Designing a minibinder against a bacterial PadR family regulator

The site on this bacterial PadR family transcriptional regulator poses a mixed chemical problem. Its helices expose aromatic and aliphatic side chains that invite burial, while a neighboring loop and strands present charges and hydrogen-bonding groups that are costly to take out of water. A small binder has to accommodate both. All structures and binding outcomes here come from a prediction model; none is measured in an assay.

Target sequence: MDRDLPVERFLPLRPVEFDVLLSLAAGERHGYGIIQDAEARGLHAAPDVGTLYRALRRMQDQGLIDEAAQRRAPDAGDERRHYYRATALGLRVARAEAARMAGLARAAMVGGLLEAGAL

Starting binder, 63 residues: METPEERARRLAKARDLLAFLEERLPDLSPESRRKVEALKRAVERGTPTPEQVRDANKIFKSL

Folding the sequences together gives this model.
Amino acid sequence: MDRDLPVERFLPLRPVEFDVLLSLAAGERHGYGIIQDAEARGLHAAPDVGTLYRALRRMQDQGLIDEAAQRRAPDAGDERRHYYRATALGLRVARAEAARMAGLARAAMVGGLLEAGAL
Amino acid sequence: METPEERARRLAKARDLLAFLEERLPDLSPESRRKVEALKRAVERGTPTPEQVRDANKIFKSL
């Protein structure tokens, strides 16, 4: 009988951690692909390589993401490209963080910081 | 002329790239491995060049 970790212990996520899980919820990405996704969303500054690297290591240690099978990218010469994927736990944590942020946004609306209909 | 602040930022970027790339040495081409080793020596001396950081960043983007 396996125990599931309670998702609340991972919350709140740092912005880079949510960026990672958002990207990986849409599919496997290599490290730079996560940066490109964050840039395309344009909601905040995309993570630099150091911030991303430290987040990826921590999130792997926590079991929120895995490395997927390595693939040779035809356009990368002899380099082998590393893809990441979200684990089932990682996706549960991402959903809980999204719910937490939605709750905060609703509270801000009640408090007059957001207009009705902004959500 | 490059300022001390600009040099410090380049060194910090070089250290971050090096940390990522060293974990992936077996996945790099021989040419890329040589560039990473040269970057490592430059970082140890505190003297990474802009070209070395650009090359390392390109390798990062390919992995």

The binder has three helices. The first lies against the target's Val49 and Tyr53, and the end of the third reaches the target's Tyr32 and the stretch from Glu79 to His82. Each step makes one or more replacements in the incumbent, the best design so far, and is compared with it.

1. Pro26→Glu leaves predicted affinity about the same. This position in the binder's first helix only grazes the target's Arg80, with either side chain. The new negative charge finds no salt bridge, and the starting design remains the incumbent.

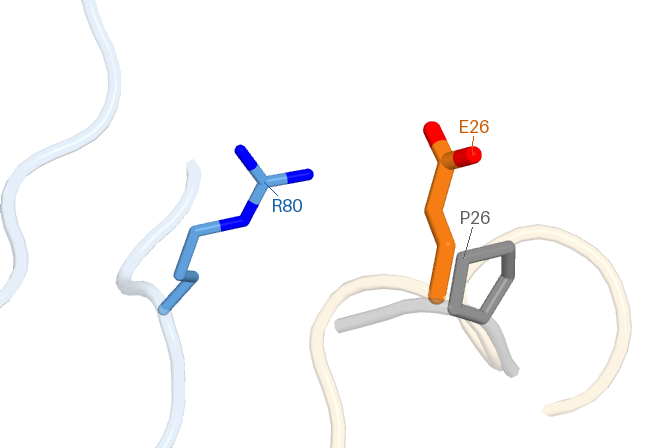
Pro26→Glu beside the target's Arg80, with the old side chain in gray, the new one in orange and target residues in blue. Throughout, dashed lines are the polar contacts of just the one model drawn; the text counts only contacts that most of the models share.

2. With Phe60→Gln and Ser62→Lys, the binder is predicted to bind far worse, and the model cannot place it reliably. In the incumbent's third helix, Phe60 rests against the target's Tyr32, Ile35 and Val49, while the backbone of Ser62 hydrogen-bonds to the target's Arg81. A polar amide plausibly suits that greasy patch poorly, but the lysine may share the blame.

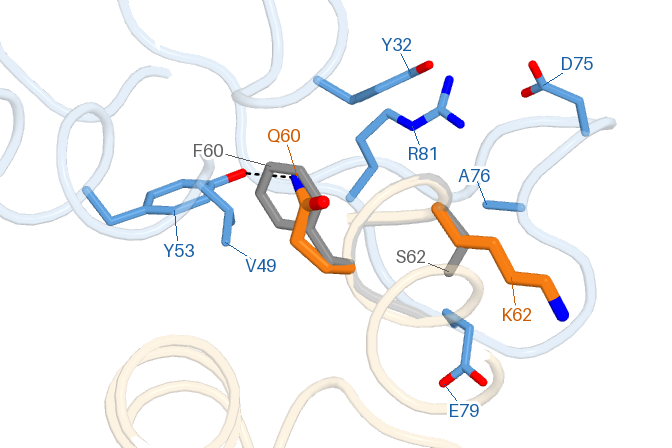
Phe60→Gln and Ser62→Lys, with target residues including Tyr32, Val49, Glu79 and Arg81.

3. The combination Asp16→Pro, Glu23→Lys, Ser29→Asn and Lys61→Leu is strongly disfavored by the calculation, which yields no dependable complex. The binder's Asp16 and Glu23 form salt bridges to the target's Arg54 and Arg57 in the incumbent, Lys61 lies against the target's Tyr32, and loop residue Ser29 is peripheral. Proline may disrupt the first helix and Lys23 may repel the arginine, though neither effect is isolated.

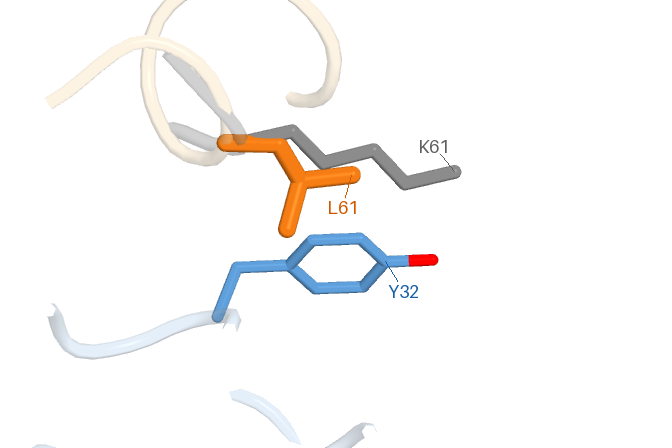
Lys61→Leu beside the target's Tyr32, with the variant laid onto the earlier design's pose.

4. Predicted affinity decreases sharply with Phe20→Met, Glu23→Phe, Leu28→Tyr and Ser29→Arg. The binding mode becomes uncertain, so only the old contacts can guide us. The binder's Phe20 and Glu23 both lean on the target's Tyr53, and Leu28 meets the target's Glu79. Reshaping the helix face and the following loop together may spoil both fits.

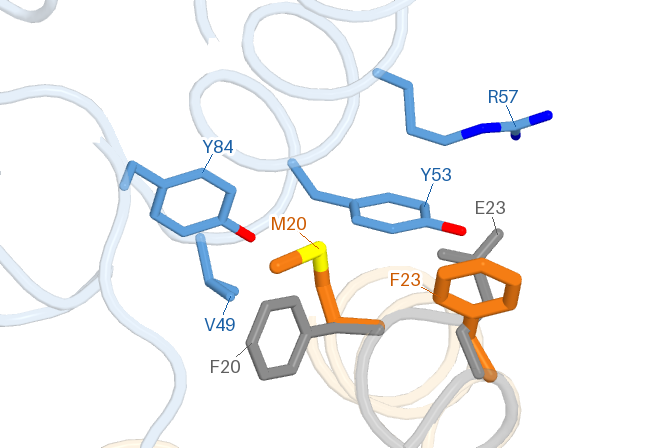
Glu23→Phe and Phe20→Met near the target's Val49, Tyr53, Arg57 and Tyr84, with the variant laid onto the earlier design's pose.

5. Lys61→Ser is expected to hurt greatly, leaving no trustworthy placement of the binder. In the incumbent, Lys61 hydrogen-bonds through its backbone to the target's His30 and lies along the target's Tyr32. Serine could offer the same backbone, so the likelier loss is lysine's long hydrocarbon stem, which can cover an aromatic ring.

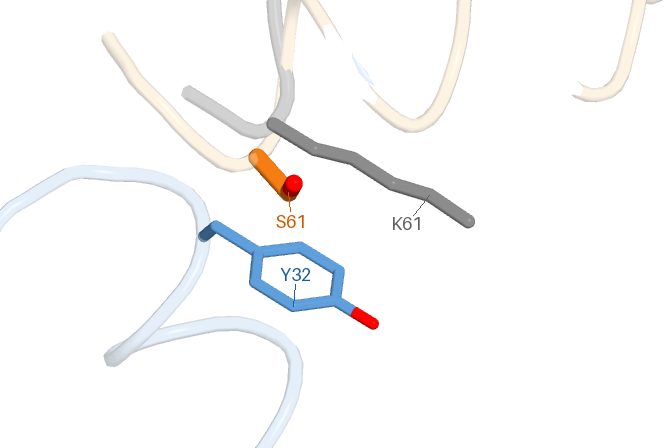
Lys61→Ser beside the target's Tyr32.

6. Leu63→Val increases predicted affinity by a large margin and gives a new incumbent. This terminal residue keeps its contact with the target's Glu79 and its backbone hydrogen bond to the target's His82. Elsewhere, the binder's Phe20, Ser29 and Ser62 gain contact with the target's Val49, Asp78 and Glu79, respectively, although Asp27 stops resting against the target's His82. The shorter, branched side chain may let the binder settle more closely.

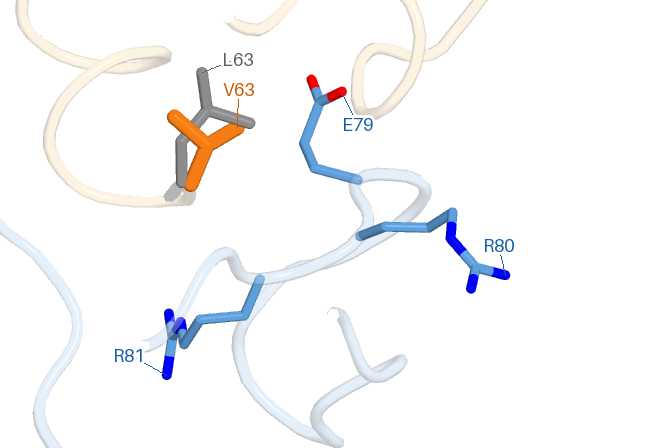
Leu63→Val with the target's Glu79, Arg80 and Arg81.

7. A variant carrying Asp16→Gly, Glu23→Met, Arg33→Lys and Val63→Gln is predicted to bind much worse. Gly16 gives up the salt bridge to the target's Arg54, Met23 loses the hydrogen bond to the target's Tyr53, and position 33 stays off the interface. Gln63 hydrogen-bonds to the target's Glu79, but the binder's Asp27 loses its backbone bond and packing with the target's Arg80. New polar contacts apparently fail to offset the losses.

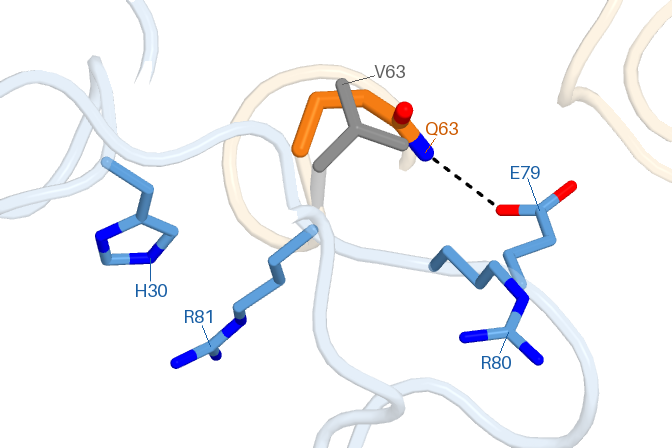
Val63→Gln with the target's His30, Glu79, Arg80 and Arg81.

8. The calculation favors Phe20→Tyr together with Arg24→His, and both pass into the incumbent. Tyr20 keeps an aromatic ring against the target's Val49 and Tyr53. His24, like the arginine, touches the target's His82 and hydrogen-bonds to its Tyr84. Unchanged partners leave the gain unexplained, although a compact histidine may have less flexibility to lose on binding.

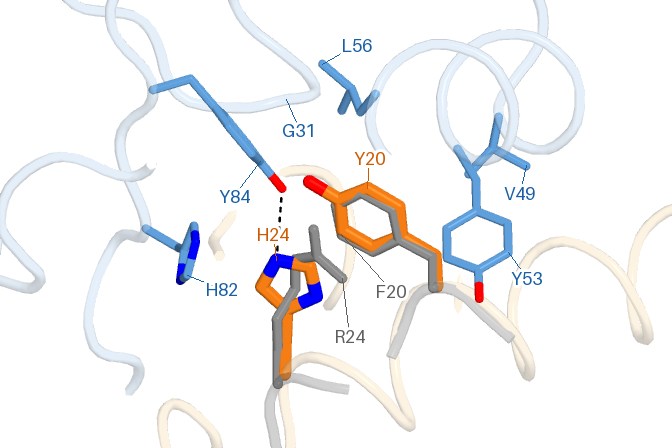
Phe20→Tyr and Arg24→His among target residues including Val49, Tyr53, His82 and Tyr84.

9. Predicted affinity decreases with Ala19→Trp. Both side chains contact the target's Tyr53 from the first helix, and the much larger indole finds no additional partner. The contacts show no clear cause, but this spot may have room only for something small.

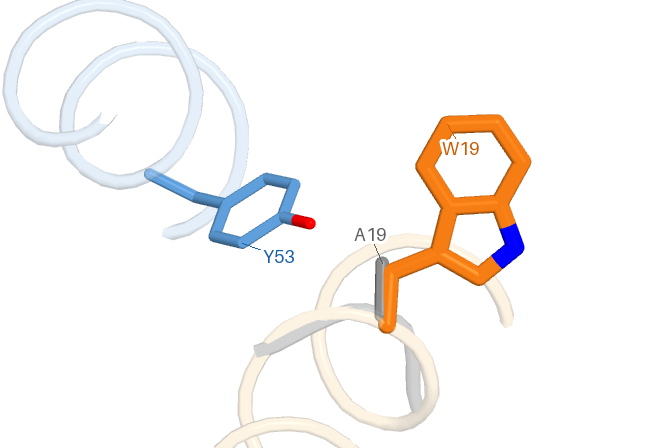
Ala19→Trp beside the target's Tyr53.

10. Pro26→Glu, now made in the Tyr20 and His24 background, is essentially neutral in the calculation. The glutamate hydrogen-bonds to the target's Gln70, and the binder's His24 gains a bond to the target's His82. Such bonds may do little more than replace ones to water. The incumbent stays.

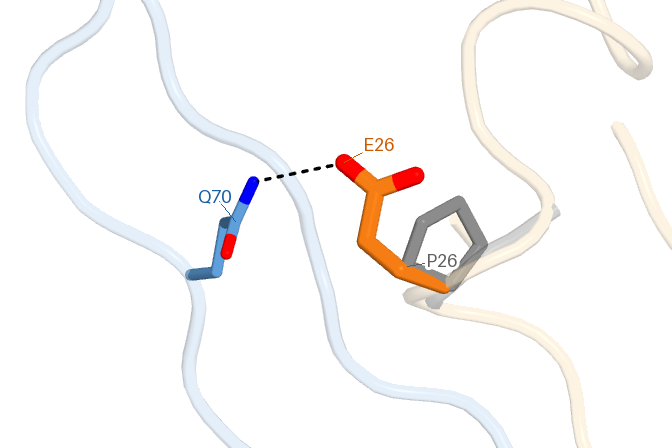
Pro26→Glu beside the target's Gln70.

11. Together, Asp16→Gly, Glu23→Ala, Glu31→Lys and Ser62→Ala are expected to help, and this variant becomes the incumbent. Gly16 sacrifices the salt bridge to the target's Arg54 but also removes a negative charge near the target's Asp48. Ala23 still meets the target's Tyr53, Ala62 preserves serine's contacts with the target's Ala76, Glu79 and Arg81, and Lys31 has no lasting partner. The binder's Asp27 regains packing against the target's His82, while Lys13 leaves the target's Val49. Less acidity may suit the site, but no single replacement earns the credit, and Gly16 also appears in the disfavored step 7.

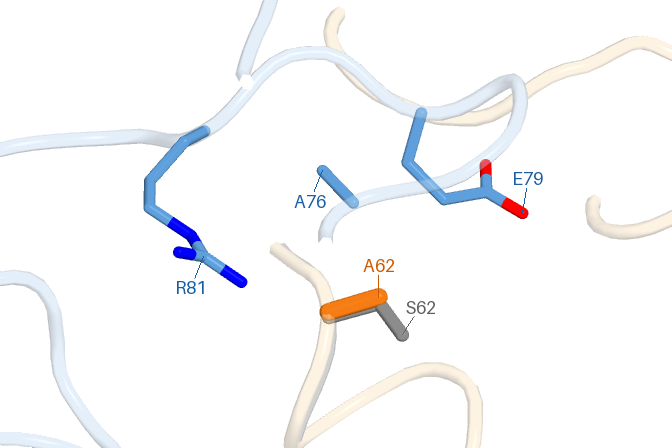
Ser62→Ala with the target's Ala76, Glu79 and Arg81.

12. Asp27→Met makes little difference to predicted binding and is not kept. At the end of the first helix, methionine loses aspartate's hydrogen bond to the target's His82, yet retains the backbone bond to the target's Arg80 and the packing against its Gln70, Arg80 and His82. Backbone placement seems to matter more here than charge.

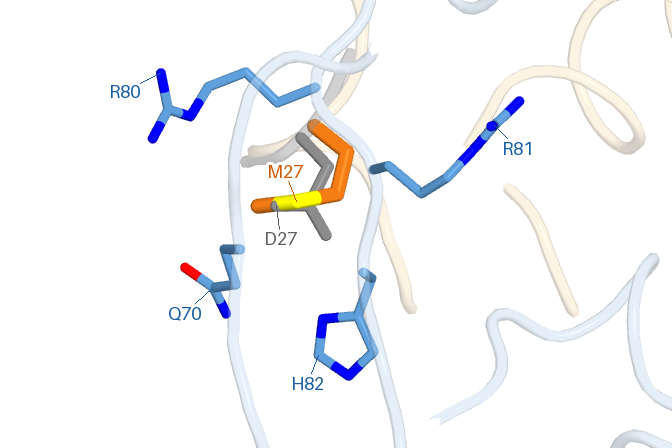
Asp27→Met with the target's Gln70, Arg80, Arg81 and His82.

13. The binder is predicted to bind worse with Leu28→His. Either loop residue only brushes the target's Glu79, but the neighboring Asp27 loses its backbone bond to the target's Arg80 and its packing against the target's Arg80 and His82. New hydrogen bonds from the binder's Ser29 and Lys61 do not compensate. Leucine probably acts indirectly, by holding the loop in shape.

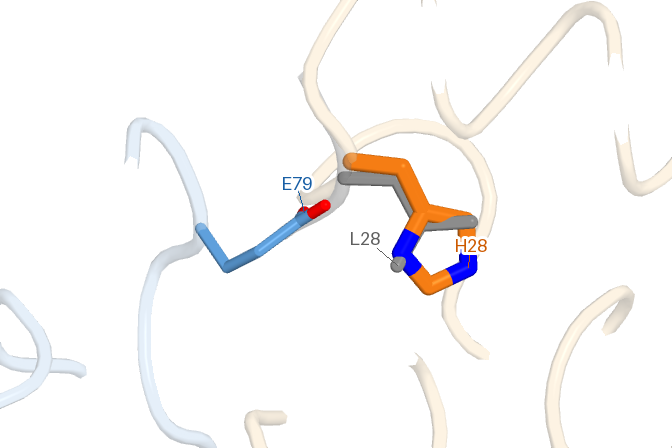
Leu28→His beside the target's Glu79.

14. Leu17→Tyr, Tyr20→Glu, Ser32→His and Ala62→Phe bring a steep decrease in predicted affinity, with no credible docked arrangement. In the incumbent, Leu17 and Tyr20 cover the target's Val49, the binder's Ser32 hydrogen-bonds to the target's Glu79, and Ala62 nestles against that same target loop. A charge on the hydrophobic patch and a ring in alanine's place are both plausible causes.

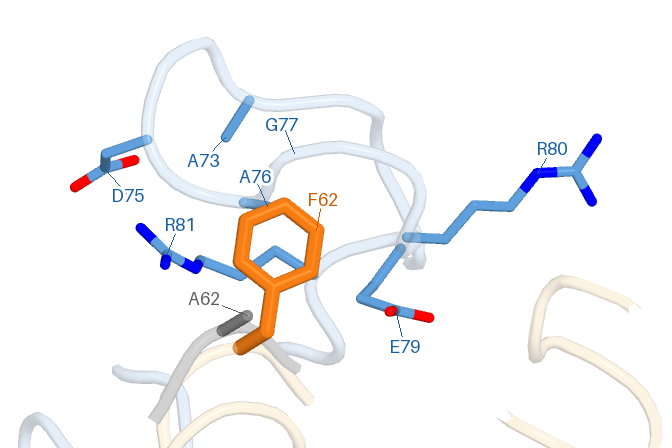
Ala62→Phe near target residues including Ala76, Glu79 and Arg81, with the variant laid onto the earlier design's pose.

15. Pairing Ala23→Met with Val63→Glu is heavily disfavored by the calculation. Met23 reaches the target's Arg57 as well as its Tyr53. Glu63 loses valine's packing against the target's Glu79, and its backbone bond shifts to the target's Arg81 from His30, valine's partner in this incumbent. The binder's Lys61 and Ala62 also lose contacts. Repulsion from the acidic target loop is a reasonable inference, but Met23 also appears in step 7 and cannot be cleared.

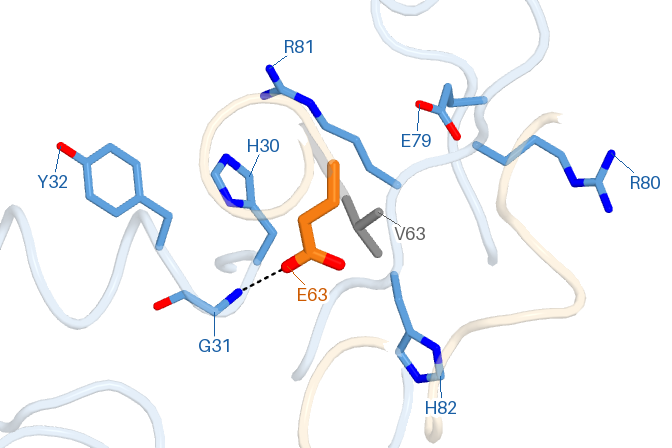
Val63→Glu among target residues including His30, Glu79, Arg81 and His82.

16. Tyr20→His with Leu28→Phe is expected to hurt considerably. His20 still touches the target's Val49 and Tyr53, though with a smaller, more polar ring, and Phe28 only skims the target's Glu79. Despite new hydrogen bonds elsewhere, the binder's His24 loses its bond to the target's Tyr84, and Asp27 lets go of the target's Arg80. That last change echoes step 13, which suggests a contribution from position 28.

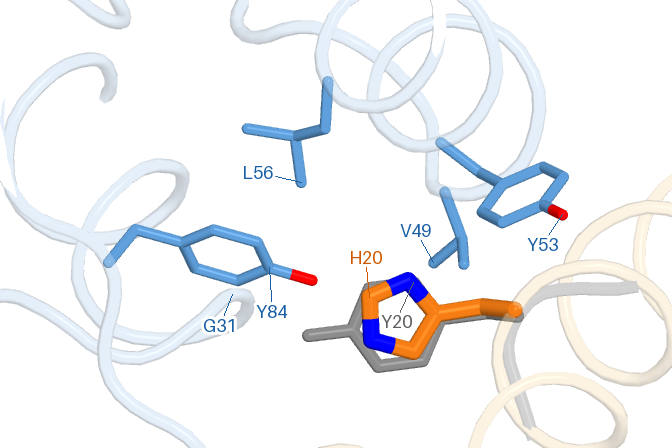
Tyr20→His with the target's Gly31, Val49, Tyr53, Leu56 and Tyr84.

17. Predicted affinity holds roughly level with Glu2→Asp, Glu5→Ala, Arg15→Lys and Pro26→Glu. The first three have no lasting contact with the target before or after, and Glu26 comes only to the fringe of the target's Arg80. These positions appear tolerant, and the incumbent is retained.

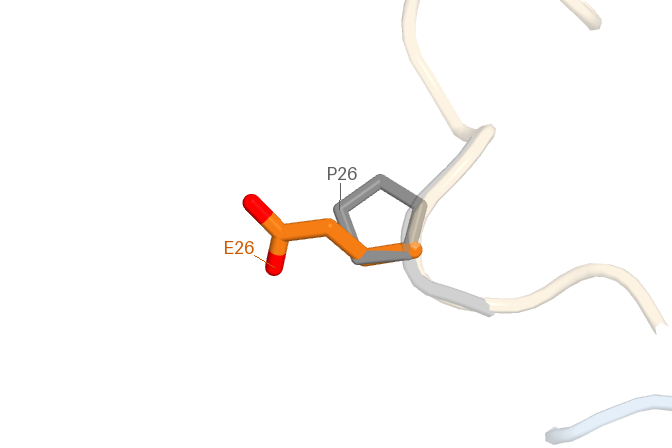
Pro26→Glu, with no target residue close enough to be drawn.

18. The calculation disfavors the set Leu28→Phe, Ser32→Thr, Ala62→Met and Val63→Thr. Thr32, in the binder's second helix, keeps the hydrogen bond to the target's Glu79 and adds packing. Met62 loses contact with that glutamate, while Thr63 keeps it and moves its backbone bond to the target's His82. With Phe28 present, the binder's Asp27 again separates from the target's Arg80, a possible cause that is not isolated here.

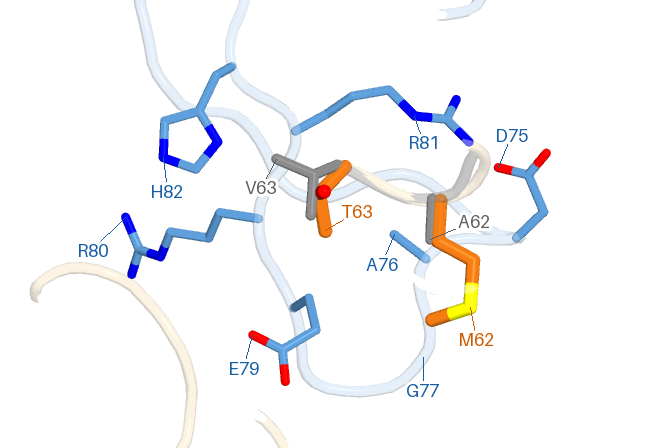
Val63→Thr and Ala62→Met with target residues including Ala76, Glu79, Arg81 and His82.

19. Phe60→Leu is predicted to bind worse. Phenylalanine spans the target's Gly31, Tyr32, Ile35 and Val49, whereas leucine reaches only Val49. Hydrophobicity alone therefore seems insufficient: the patch appears to need the breadth of a ring.

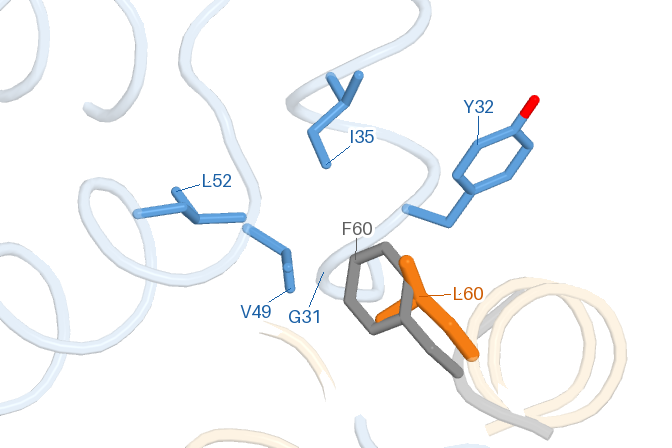
Phe60→Leu with the target's Gly31, Tyr32, Ile35, Val49 and Leu52.

The best design overall is the incumbent from step 11, which is predicted to bind far better than the start and has a confidently modelled interface. It carries Asp16→Gly, Phe20→Tyr, Glu23→Ala, Arg24→His, Glu31→Lys, Ser62→Ala and Leu63→Val.

Final binder: METPEERARRLAKARGLLAYLEAHLPDLSPKSRRKVEALKRAVERGTPTPEQVRDANKIFKAV

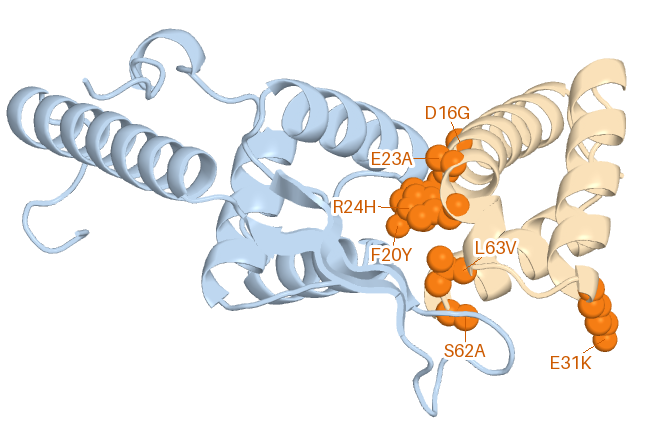
The final complex, with the target in pale blue, the binder in pale orange and side chains that differ from the start as orange spheres.

For the target's helical surface, the predictions favor broad aromatic side chains: the binder's Phe60 over the target's Tyr32, Ile35 and Val49, and Tyr20 across its Val49 and Tyr53, with Leu17 alongside. They also favor the long stem of the binder's Lys61 against the target's Tyr32, and small residues at binder positions 19 and 23 beside the target's Tyr53.

Along the target's loop and strands, they favor compact side chains and well-placed backbone hydrogen bonds. The binder's Val63 and Ala62 fit against the target's Glu79, Ser32 hydrogen-bonds to it, and His24 bonds to the target's Tyr84. Binder position 27 accepts aspartate or methionine with its backbone paired to the target's Arg80, an arrangement Leu28 seems to support. Position 26 is indifferent to proline or glutamate.

The calculations argue against shrinking binder residues 60 or 61, putting tryptophan at 19, or placing a ring at 28. Less certainly, because these were tried only alongside other replacements, they discourage glutamate or histidine at 20, bulk at 62 and polar side chains at 63. Extra hydrogen bonds are not expected to pay for lost packing.